The target is a helix-turn-helix protein from Enterobacterales, possibly just one domain of it.

Target sequence: MSTTYSEKLRLIRIAEGLTQTQLRDLTGLGLSTIRNYETHLKEPGLKVVDKFLSIDLFQKYTLWLMTNRVAPEAGQIAPKGAEDLDDEGDNADAANQ

Starting nanobody, numbered sequentially along the chain: QVQLVESGGGSVQAGGSLRLSCAASGQLFDVLAFGWFRQAPGKEREGVAALDLLKNRTYYADSVKGRFTVSLDNAKNTVYLQMNSLKPEDTALYYCAAQTVYSKRFLQPEAYDYWGQGTQVTVSA

Predicted starting complex, target first:
Amino acid sequence: MSTTYSEKLRLIRIAEGLTQTQLRDLTGLGLSTIRNYETHLKEPGLKVVDKFLSIDLFQKYTLWLMTNRVAPEAGQIAPKGAEDLDDEGDNADAANQ
Amino acid sequence: QVQLVESGGGSVQAGGSLRLSCAASGQLFDVLAFGWFRQAPGKEREGVAALDLLKNRTYYADSVKGRFTVSLDNAKNTVYLQMNSLKPEDTALYYCAAQTVYSKRFLQPEAYDYWGQGTQVTVSA
């Protein structure tokens, strides 16, 4: 349980192939707001998450974003790369474990 | 699409230092990690150091810990590998790589989808 909302929101943006500027245009979030949470300067508040999830493109990630669970039968999925997000990164010989 | 160009390789005596540079351009907002890899003749390409941009963490091969430092200059979009206390065993072709699909295997070549052409480092006894 070490994954932050800022990490999850960034992963969703990248998985959808969006620039920070495109995300600004879609959500109405300020560019500085997006940059601040993506660089860990400021964690996103509930207002930020709410604006994000108001966008139809991102609704499919709602369950995962809020609970870390998915329900593909209900159209609720995780973005690619999500399974590695909670793990500590590997050192030089991780493939040898 | 991401373009990576390494530079700064060369010949140095054991105990010396070198700083490698990797100039990155293109769709850099898609990049989730940078890695440095090396390949000596007759050996497999191996991970040396990596910078996880999503979690803001660094990873190092055990053989280089305490000697090598990876860093990023955002203003120049350039990744650096500072290599100190170099040994003949560090002799290799060094590659910069970028990861655009997140994977925790930061030192594994298969986790990276963009690669530079490499720069040669030769460390003489």

All structures and effects on binding described here were computed from models of the complex, and none was measured.

## Variant 1: K55S and L107F

Pairing K55S in CDR2 with L107F in CDR3 gave a nanobody predicted to bind worse than the starting design, which remained the template (the best design so far). K55 had formed a salt bridge with target E7 and both rested against target L85 and hydrogen-bonded to its backbone, while L107 lay against target N91. Serine has neither lysine's charge nor its reach, a plausible cost, but the variant could not be placed reliably and the two effects were not separated.

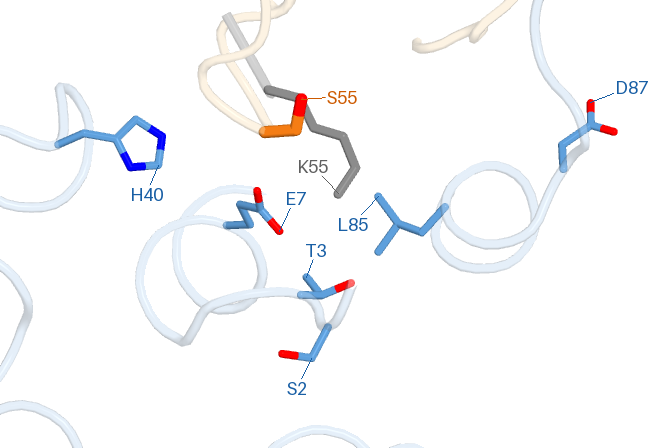
K55S near target E7, H40 and L85, with the old side chain gray, the new one orange and target residues blue. The close-ups each come from a single predicted structure, whose polar contacts are dashed; some don't hold up in repeat predictions, and the text doesn't count them.

## Variant 2: L107I

The CDR3 change L107I came out about level in the prediction and was not kept. Leucine had rested on target N91, whereas isoleucine only grazed target A92. Binder Y59 and F106 also lost their contacts with target G89. Since these losses made little difference, this stretch of the target probably contributed little.

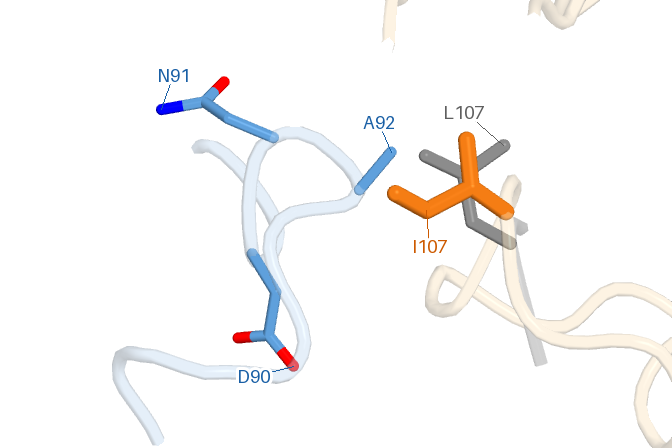
L107I beside target D90, N91 and A92.

## Variant 3: L54V

With L54V in CDR2, the nanobody was predicted to bind worse, so leucine stayed. L54 had nestled against target E7, R10 and L85, its backbone hydrogen-bonded to target H40. The variant gave no trustworthy binding mode. Valine is also hydrophobic, but it is shorter and branches closer to the backbone, so it may have been unable to fill the same space.

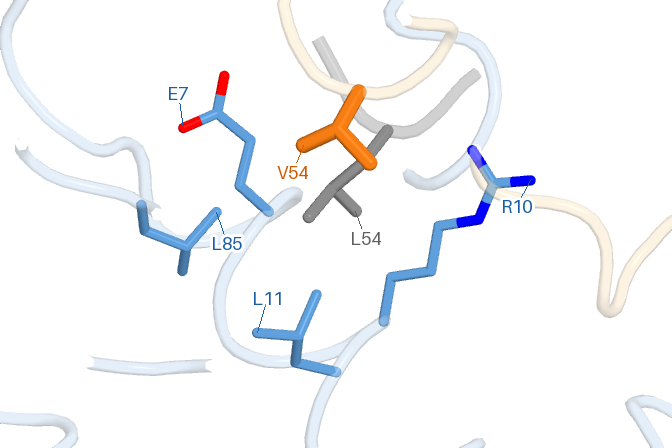
L54V among target E7, R10, L11 and L85.

## Variant 4: D30N, L53M, L54R and Y102R

This variant combined D30N in CDR1, L53M and L54R in CDR2, and Y102R in CDR3. It came out behind in the prediction and was dropped. In the template, D30 brushed target I14, the L53 backbone hydrogen-bonded to target R10, and L54 and Y102 both leaned on target L85. Two arginines may have suited that hydrophobic contact poorly, but with four changes and no dependable structure, the cause remained open.

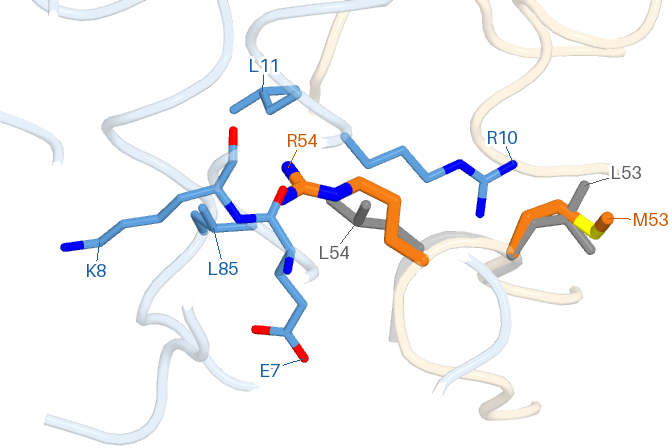
L54R and L53M overlaid on the template's pose, near target E7, R10 and L85.

## Variant 5: Y59N and Y102H

Replacing two tyrosines, through Y59N in CDR2 and Y102H in CDR3, left the variant behind the template in the prediction. Y59 had touched target G89 and hydrogen-bonded to its backbone, and Y102 had covered target D84 and L85. Both replacements are smaller and offer less nonpolar surface, which could explain the result, although their own contacts were too uncertain to read. Neither was retained.

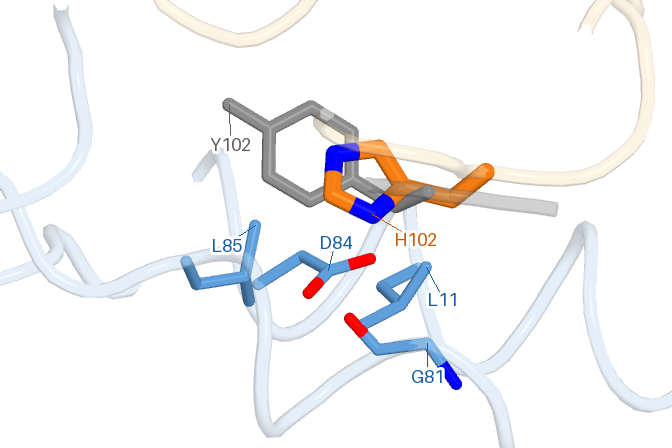
Y102H with target L11, G81, D84 and L85.

## Variant 6: D30F and V31L

The neighbouring CDR1 changes D30F and V31L were together predicted to bind better, and this variant became the template. Where D30 had only skimmed target I14, F30 settled against target G17. Glycine has no side chain, so it can leave a flat patch of backbone for a ring to cover. L31 lightly touched target R10, as valine had, and also I14.

Elsewhere, binder L32 gained contact with target L11, and framework residue K65 formed a salt bridge with target D93. Extra hydrophobic coverage is a reasonable explanation, though neither change was tested alone.

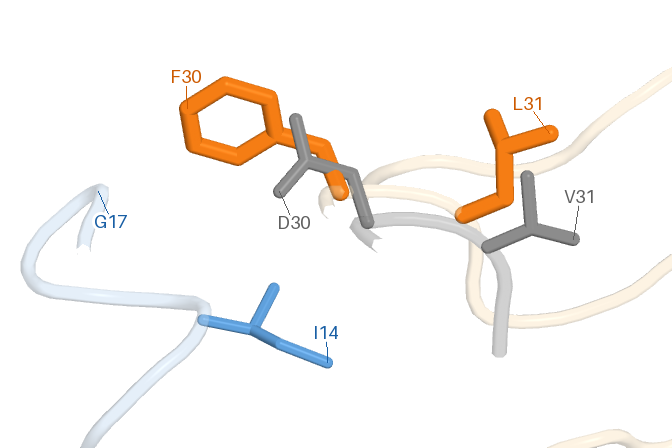
D30F and V31L next to target I14 and G17.

## Variant 7: F29L, L54N, Y59D and S103R

F29L in CDR1, L54N and Y59D in CDR2, and S103R in CDR3 came out far behind in the prediction and were discarded. F29 had lain on target L18 and T19, L54 on target E7, R10 and L85, and Y59 on target A92 and A94. S103 had hydrogen-bonded to target D84. No reliable arrangement emerged for the variant. Making two packing residues small and polar may have hurt, as may the bulk of arginine at 103.

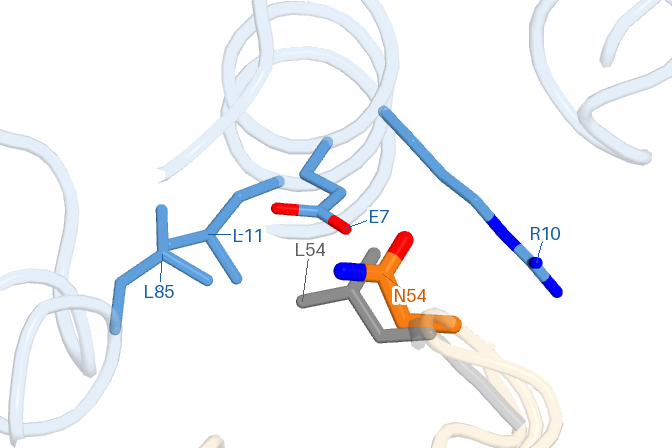
L54N superimposed on the template's pose, with target E7, R10, L11 and L85.

## Variant 8: F30D, L54R, T58V and Y102L

Next came F30D in CDR1, L54R and T58V in CDR2, and Y102L in CDR3, a set predicted to bind far worse. It removed the ring lying on target G17, put a charge in place of the leucine beside target R10, and shortened the side chain spanning target G81, D84 and L85. T58 had made only glancing contacts with target D93 to N96. The modelled complex was too uncertain to apportion blame, and the template stood.

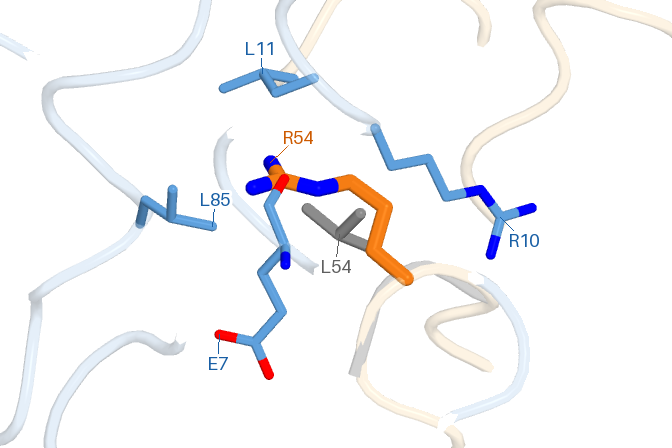
L54R placed on the template's pose, among target E7, R10, L11 and L85.

## Variant 9: K55W

On its own, K55W in CDR2 put the nanobody far behind in the prediction and was not adopted. Lysine's slender chain had run along target L85, with a hydrogen bond to that residue's backbone and a salt bridge to target E7. Tryptophan is neutral, broad and rigid. Its position could not be established, but lost charge pairing and crowding were both plausible.

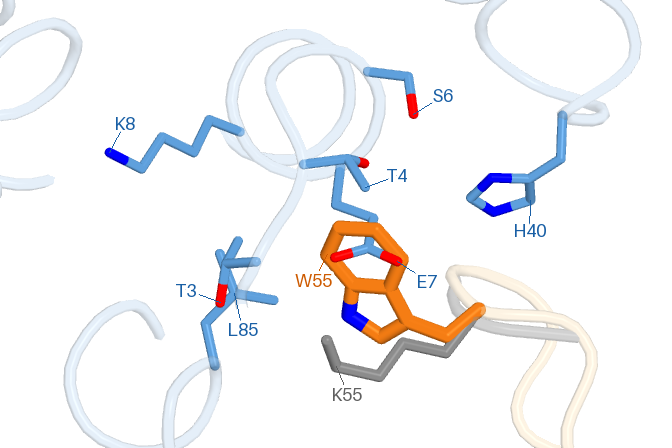
K55W overlaid on the template's pose, near target E7, H40 and L85.

## Variant 10: Y102R

The single CDR3 change Y102R was predicted to bind far worse, and tyrosine stayed. Its ring had rested across target G81, D84 and L85. Arginine might seem a natural partner for the aspartate, yet no convincing complex resulted. The site appeared to favor a broad packing surface over an opposite charge.

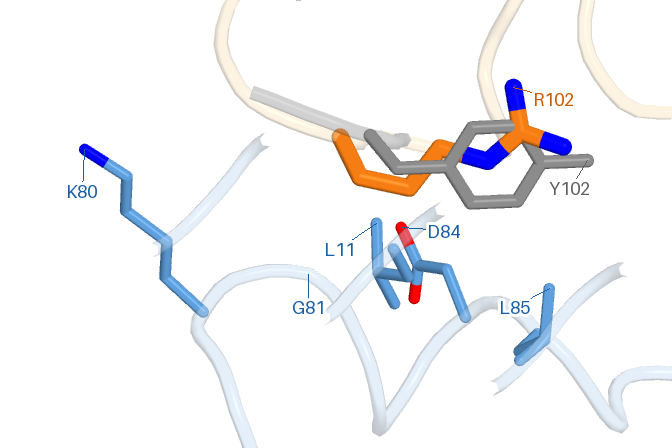
Y102R set onto the template's pose, beside target K80, G81, D84 and L85.

## Variant 11: S103A

S103A, also in CDR3, came out far behind in the prediction and was set aside. Serine had hydrogen-bonded to target D84, and alanine lacks the hydroxyl needed for that. Losing the bond is the simplest reading, although the variant had no well-defined placement and an effect on loop shape was also possible.

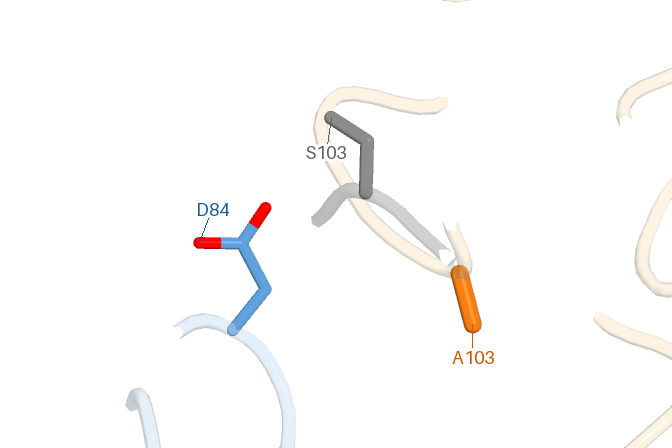
S103A superimposed on the template's pose, next to target D84.

## Variant 12: Y102L

Tried alone, Y102L in CDR3 was predicted to bind worse and was not carried forward. Leucine's contacts could not be assigned with confidence, but it probably covered target G81, D84 and L85 less well than the flat ring. The setback was smaller than with arginine, which suggests that hydrophobic character supplied part of what this position needed.

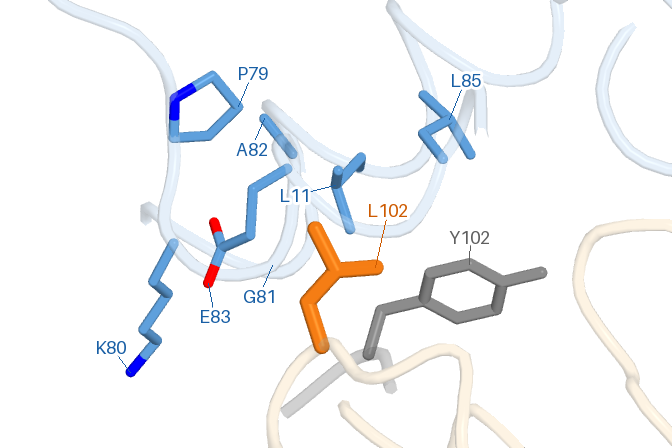
Y102L laid over the template's pose, near target L11, G81 and L85.

## Variant 13: K55Y

The prediction placed K55Y in CDR2 far behind the template, which kept its lysine. Tyrosine can donate a hydrogen bond but cannot replace the salt bridge to target E7, and no credible binding mode was found. Serine, tryptophan and tyrosine had all appeared in poorer variants, consistent with a preference for a long, flexible, positive side chain.

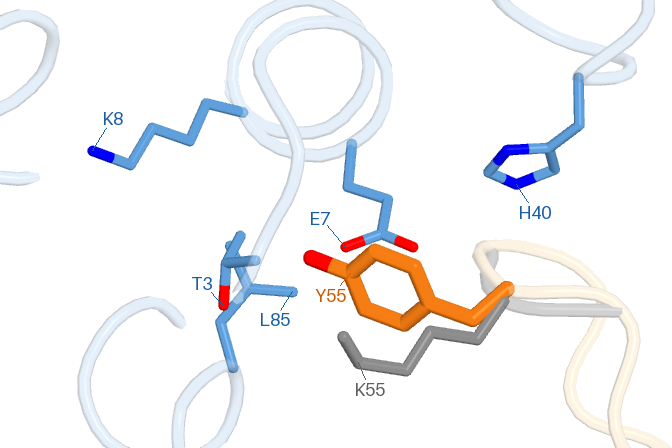
K55Y overlaid on the template's pose, with target E7, H40 and L85.

## Variant 14: L32F

With L32F in CDR1, the nanobody was predicted to bind worse, so the template was unchanged. L32 had fitted against L11 and I14, about one turn apart on a target helix. Phenylalanine preserves hydrophobicity but is larger and stiffer. A shape mismatch seemed likely, though the model was too unsure to show one.

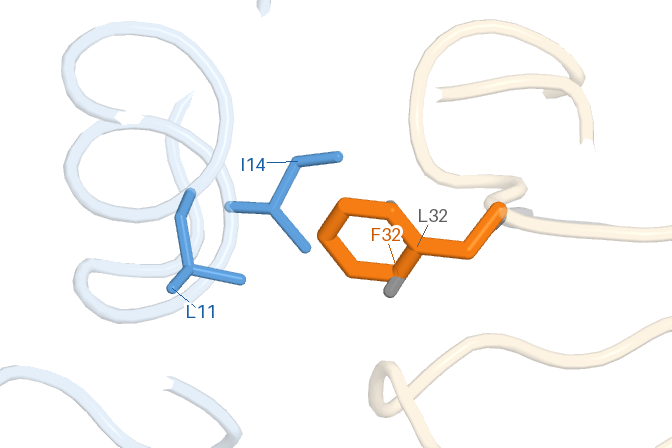
L32F beside target L11 and I14.

## Variant 15: F29D

F29D in CDR1 came out far ahead in the prediction and became the new template. Phenylalanine had leaned on target L18 and T19. Aspartate kept the T19 contact and added a hydrogen bond to the backbone of target Q20, while its own backbone bonded to target R13. Q20 lies at the start of a helix, where exposed backbone NH groups often welcome a small, negative acceptor.

Binder F30 also gained contacts with target I14, L18 and T19. The benefit may therefore have come from both the new polar anchor and better seating of the neighbouring ring.

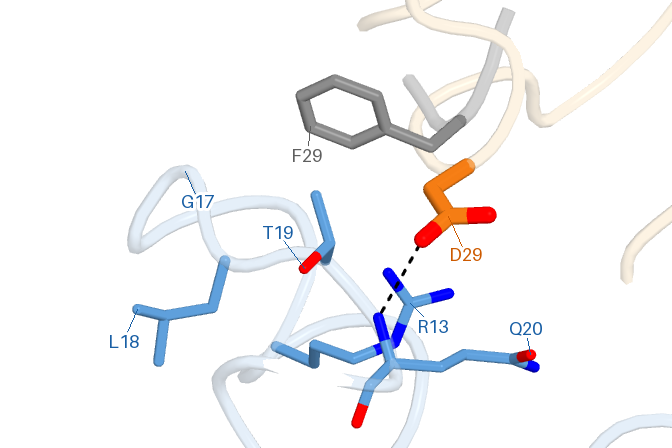
F29D with target R13, L18, T19 and Q20.

## Variant 16: L54Y and N56D

Two CDR2 changes, L54Y and N56D, were together predicted to bind far worse and were dropped. L54 had still occupied its site between target E7, R10 and L85, while N56 just reached target H40. Tyrosine may have been too large, or the added negative charge unwelcome near target E7. Without a reliable structure or separate tests, these explanations could not be distinguished.

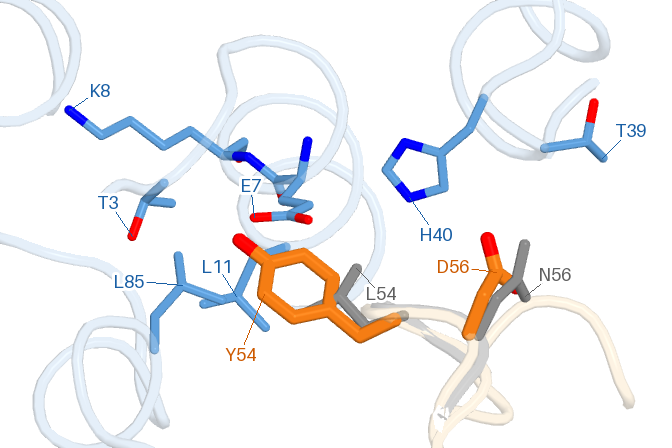
L54Y and N56D placed on the template's pose, near target E7, H40 and L85.

## Variant 17: D29E, L31N, L53A and T58E

Combining D29E and L31N in CDR1 with L53A and T58E in CDR2 left the variant behind in the prediction, and none was kept. E29 preserved aspartate's hydrogen bonds and added a salt bridge to target R13 and packing against target Q20. A53 retained the backbone bond to target R10, but N31 lost the one L31 had been making to the same residue. E58 only grazed target D93 and N96, and binder Y102 lost contact with target G81. The losses may have outweighed the extra contacts at 29.

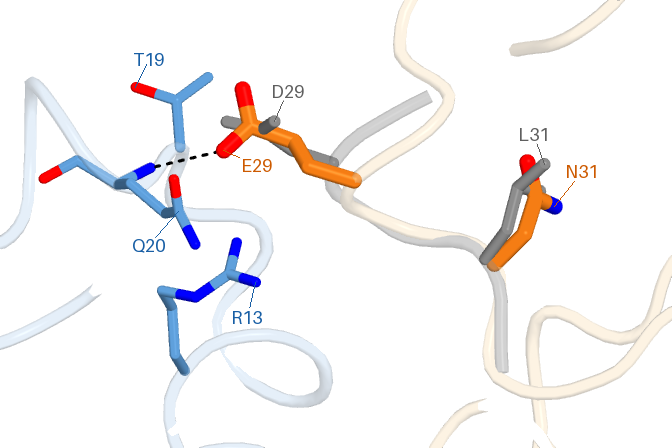
D29E and L31N, shown with target R13, T19 and Q20.

## Variant 18: Y59F

Y59F in CDR2 was predicted to bind about as well as the template, which stayed in place. The ring exchanged contacts with target N91 and A92 for G89 and A94. Apparently neither the hydroxyl nor the exact partners along the target's C-terminal tail mattered much.

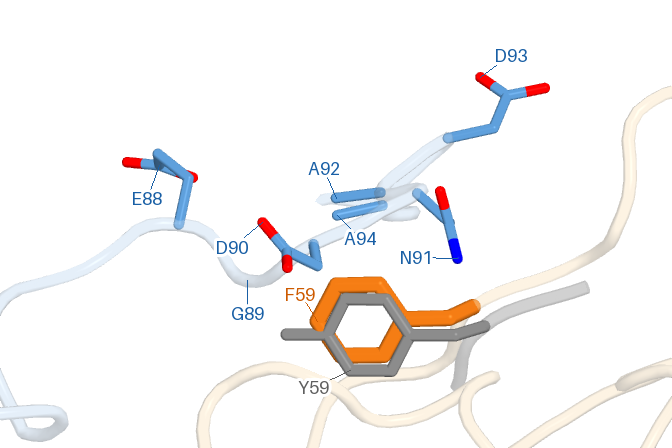
Y59F alongside the target stretch from E88 to A94.

## Variant 19: L51F, Y59F, T100V and F106V

L51F and Y59F in CDR2, joined by T100V and F106V in CDR3, came out ahead in the prediction, and all four were kept. The nanobody shifted on the target. F59 moved from target N91 and A92 to A95, which V106 also contacted, whereas F106 had lacked a consistent partner. Position 51 had no stable target contact before or after, and V100 merely brushed target I14, as threonine had.

Binder N56 gained packing against target H40 and binder L107 against target N96, while L32 lost target L11. Since Y59F alone had been neutral, the gain probably required at least one of the other changes, but the contacts did not reveal which.

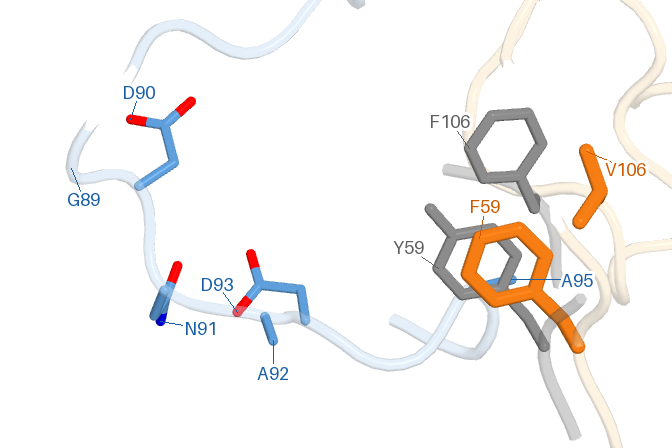
Y59F and F106V near target N91, A92 and A95.

## The resulting design and what the target favors

Variant 19 was the best overall and was predicted to bind far better than the starting nanobody, with moderate confidence in its interface. It carried F29D, D30F, V31L, L51F, Y59F, T100V and F106V.

Final sequence: QVQLVESGGGSVQAGGSLRLSCAASGQLDFLLAFGWFRQAPGKEREGVAAFDLLKNRTFYADSVKGRFTVSLDNAKNTVYLQMNSLKPEDTALYYCAAQVVYSKRVLQPEAYDYWGQGTQVTVSA

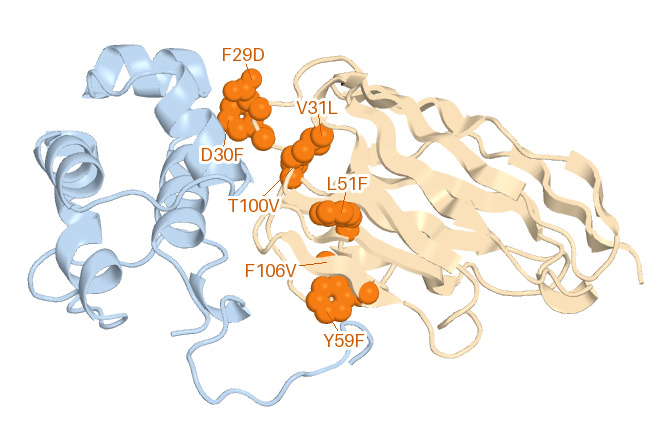
The whole final complex, with the target pale blue, the binder pale orange and side chains that differ from the start as orange spheres.

In CDR1, the predictions favor a small acidic residue at 29, facing target R13 and the Q20 backbone, beside an aromatic ring at 30 that covers target I14 and G17 to T19. Leucine is preferred to phenylalanine at 32. Binder positions 31 and 53 hold target R10 through their backbones.

Around target E7, D84 and L85, they favor leucine at 54, lysine at 55, tyrosine at 102 and serine at 103, with binder K104 also contacting D84. The K55 salt bridge and S103 hydrogen bond were absent from the final model, so those two preferences rest on earlier templates. Contacts with the target's tail moved from model to model and offer weaker guidance.

The predictions argue against shrinking L54, putting an aromatic residue at 55, replacing Y102 with arginine or leucine, or removing the hydroxyl at 103. Polar, charged or bulkier residues at 54 also look risky, although they were only tried alongside other changes.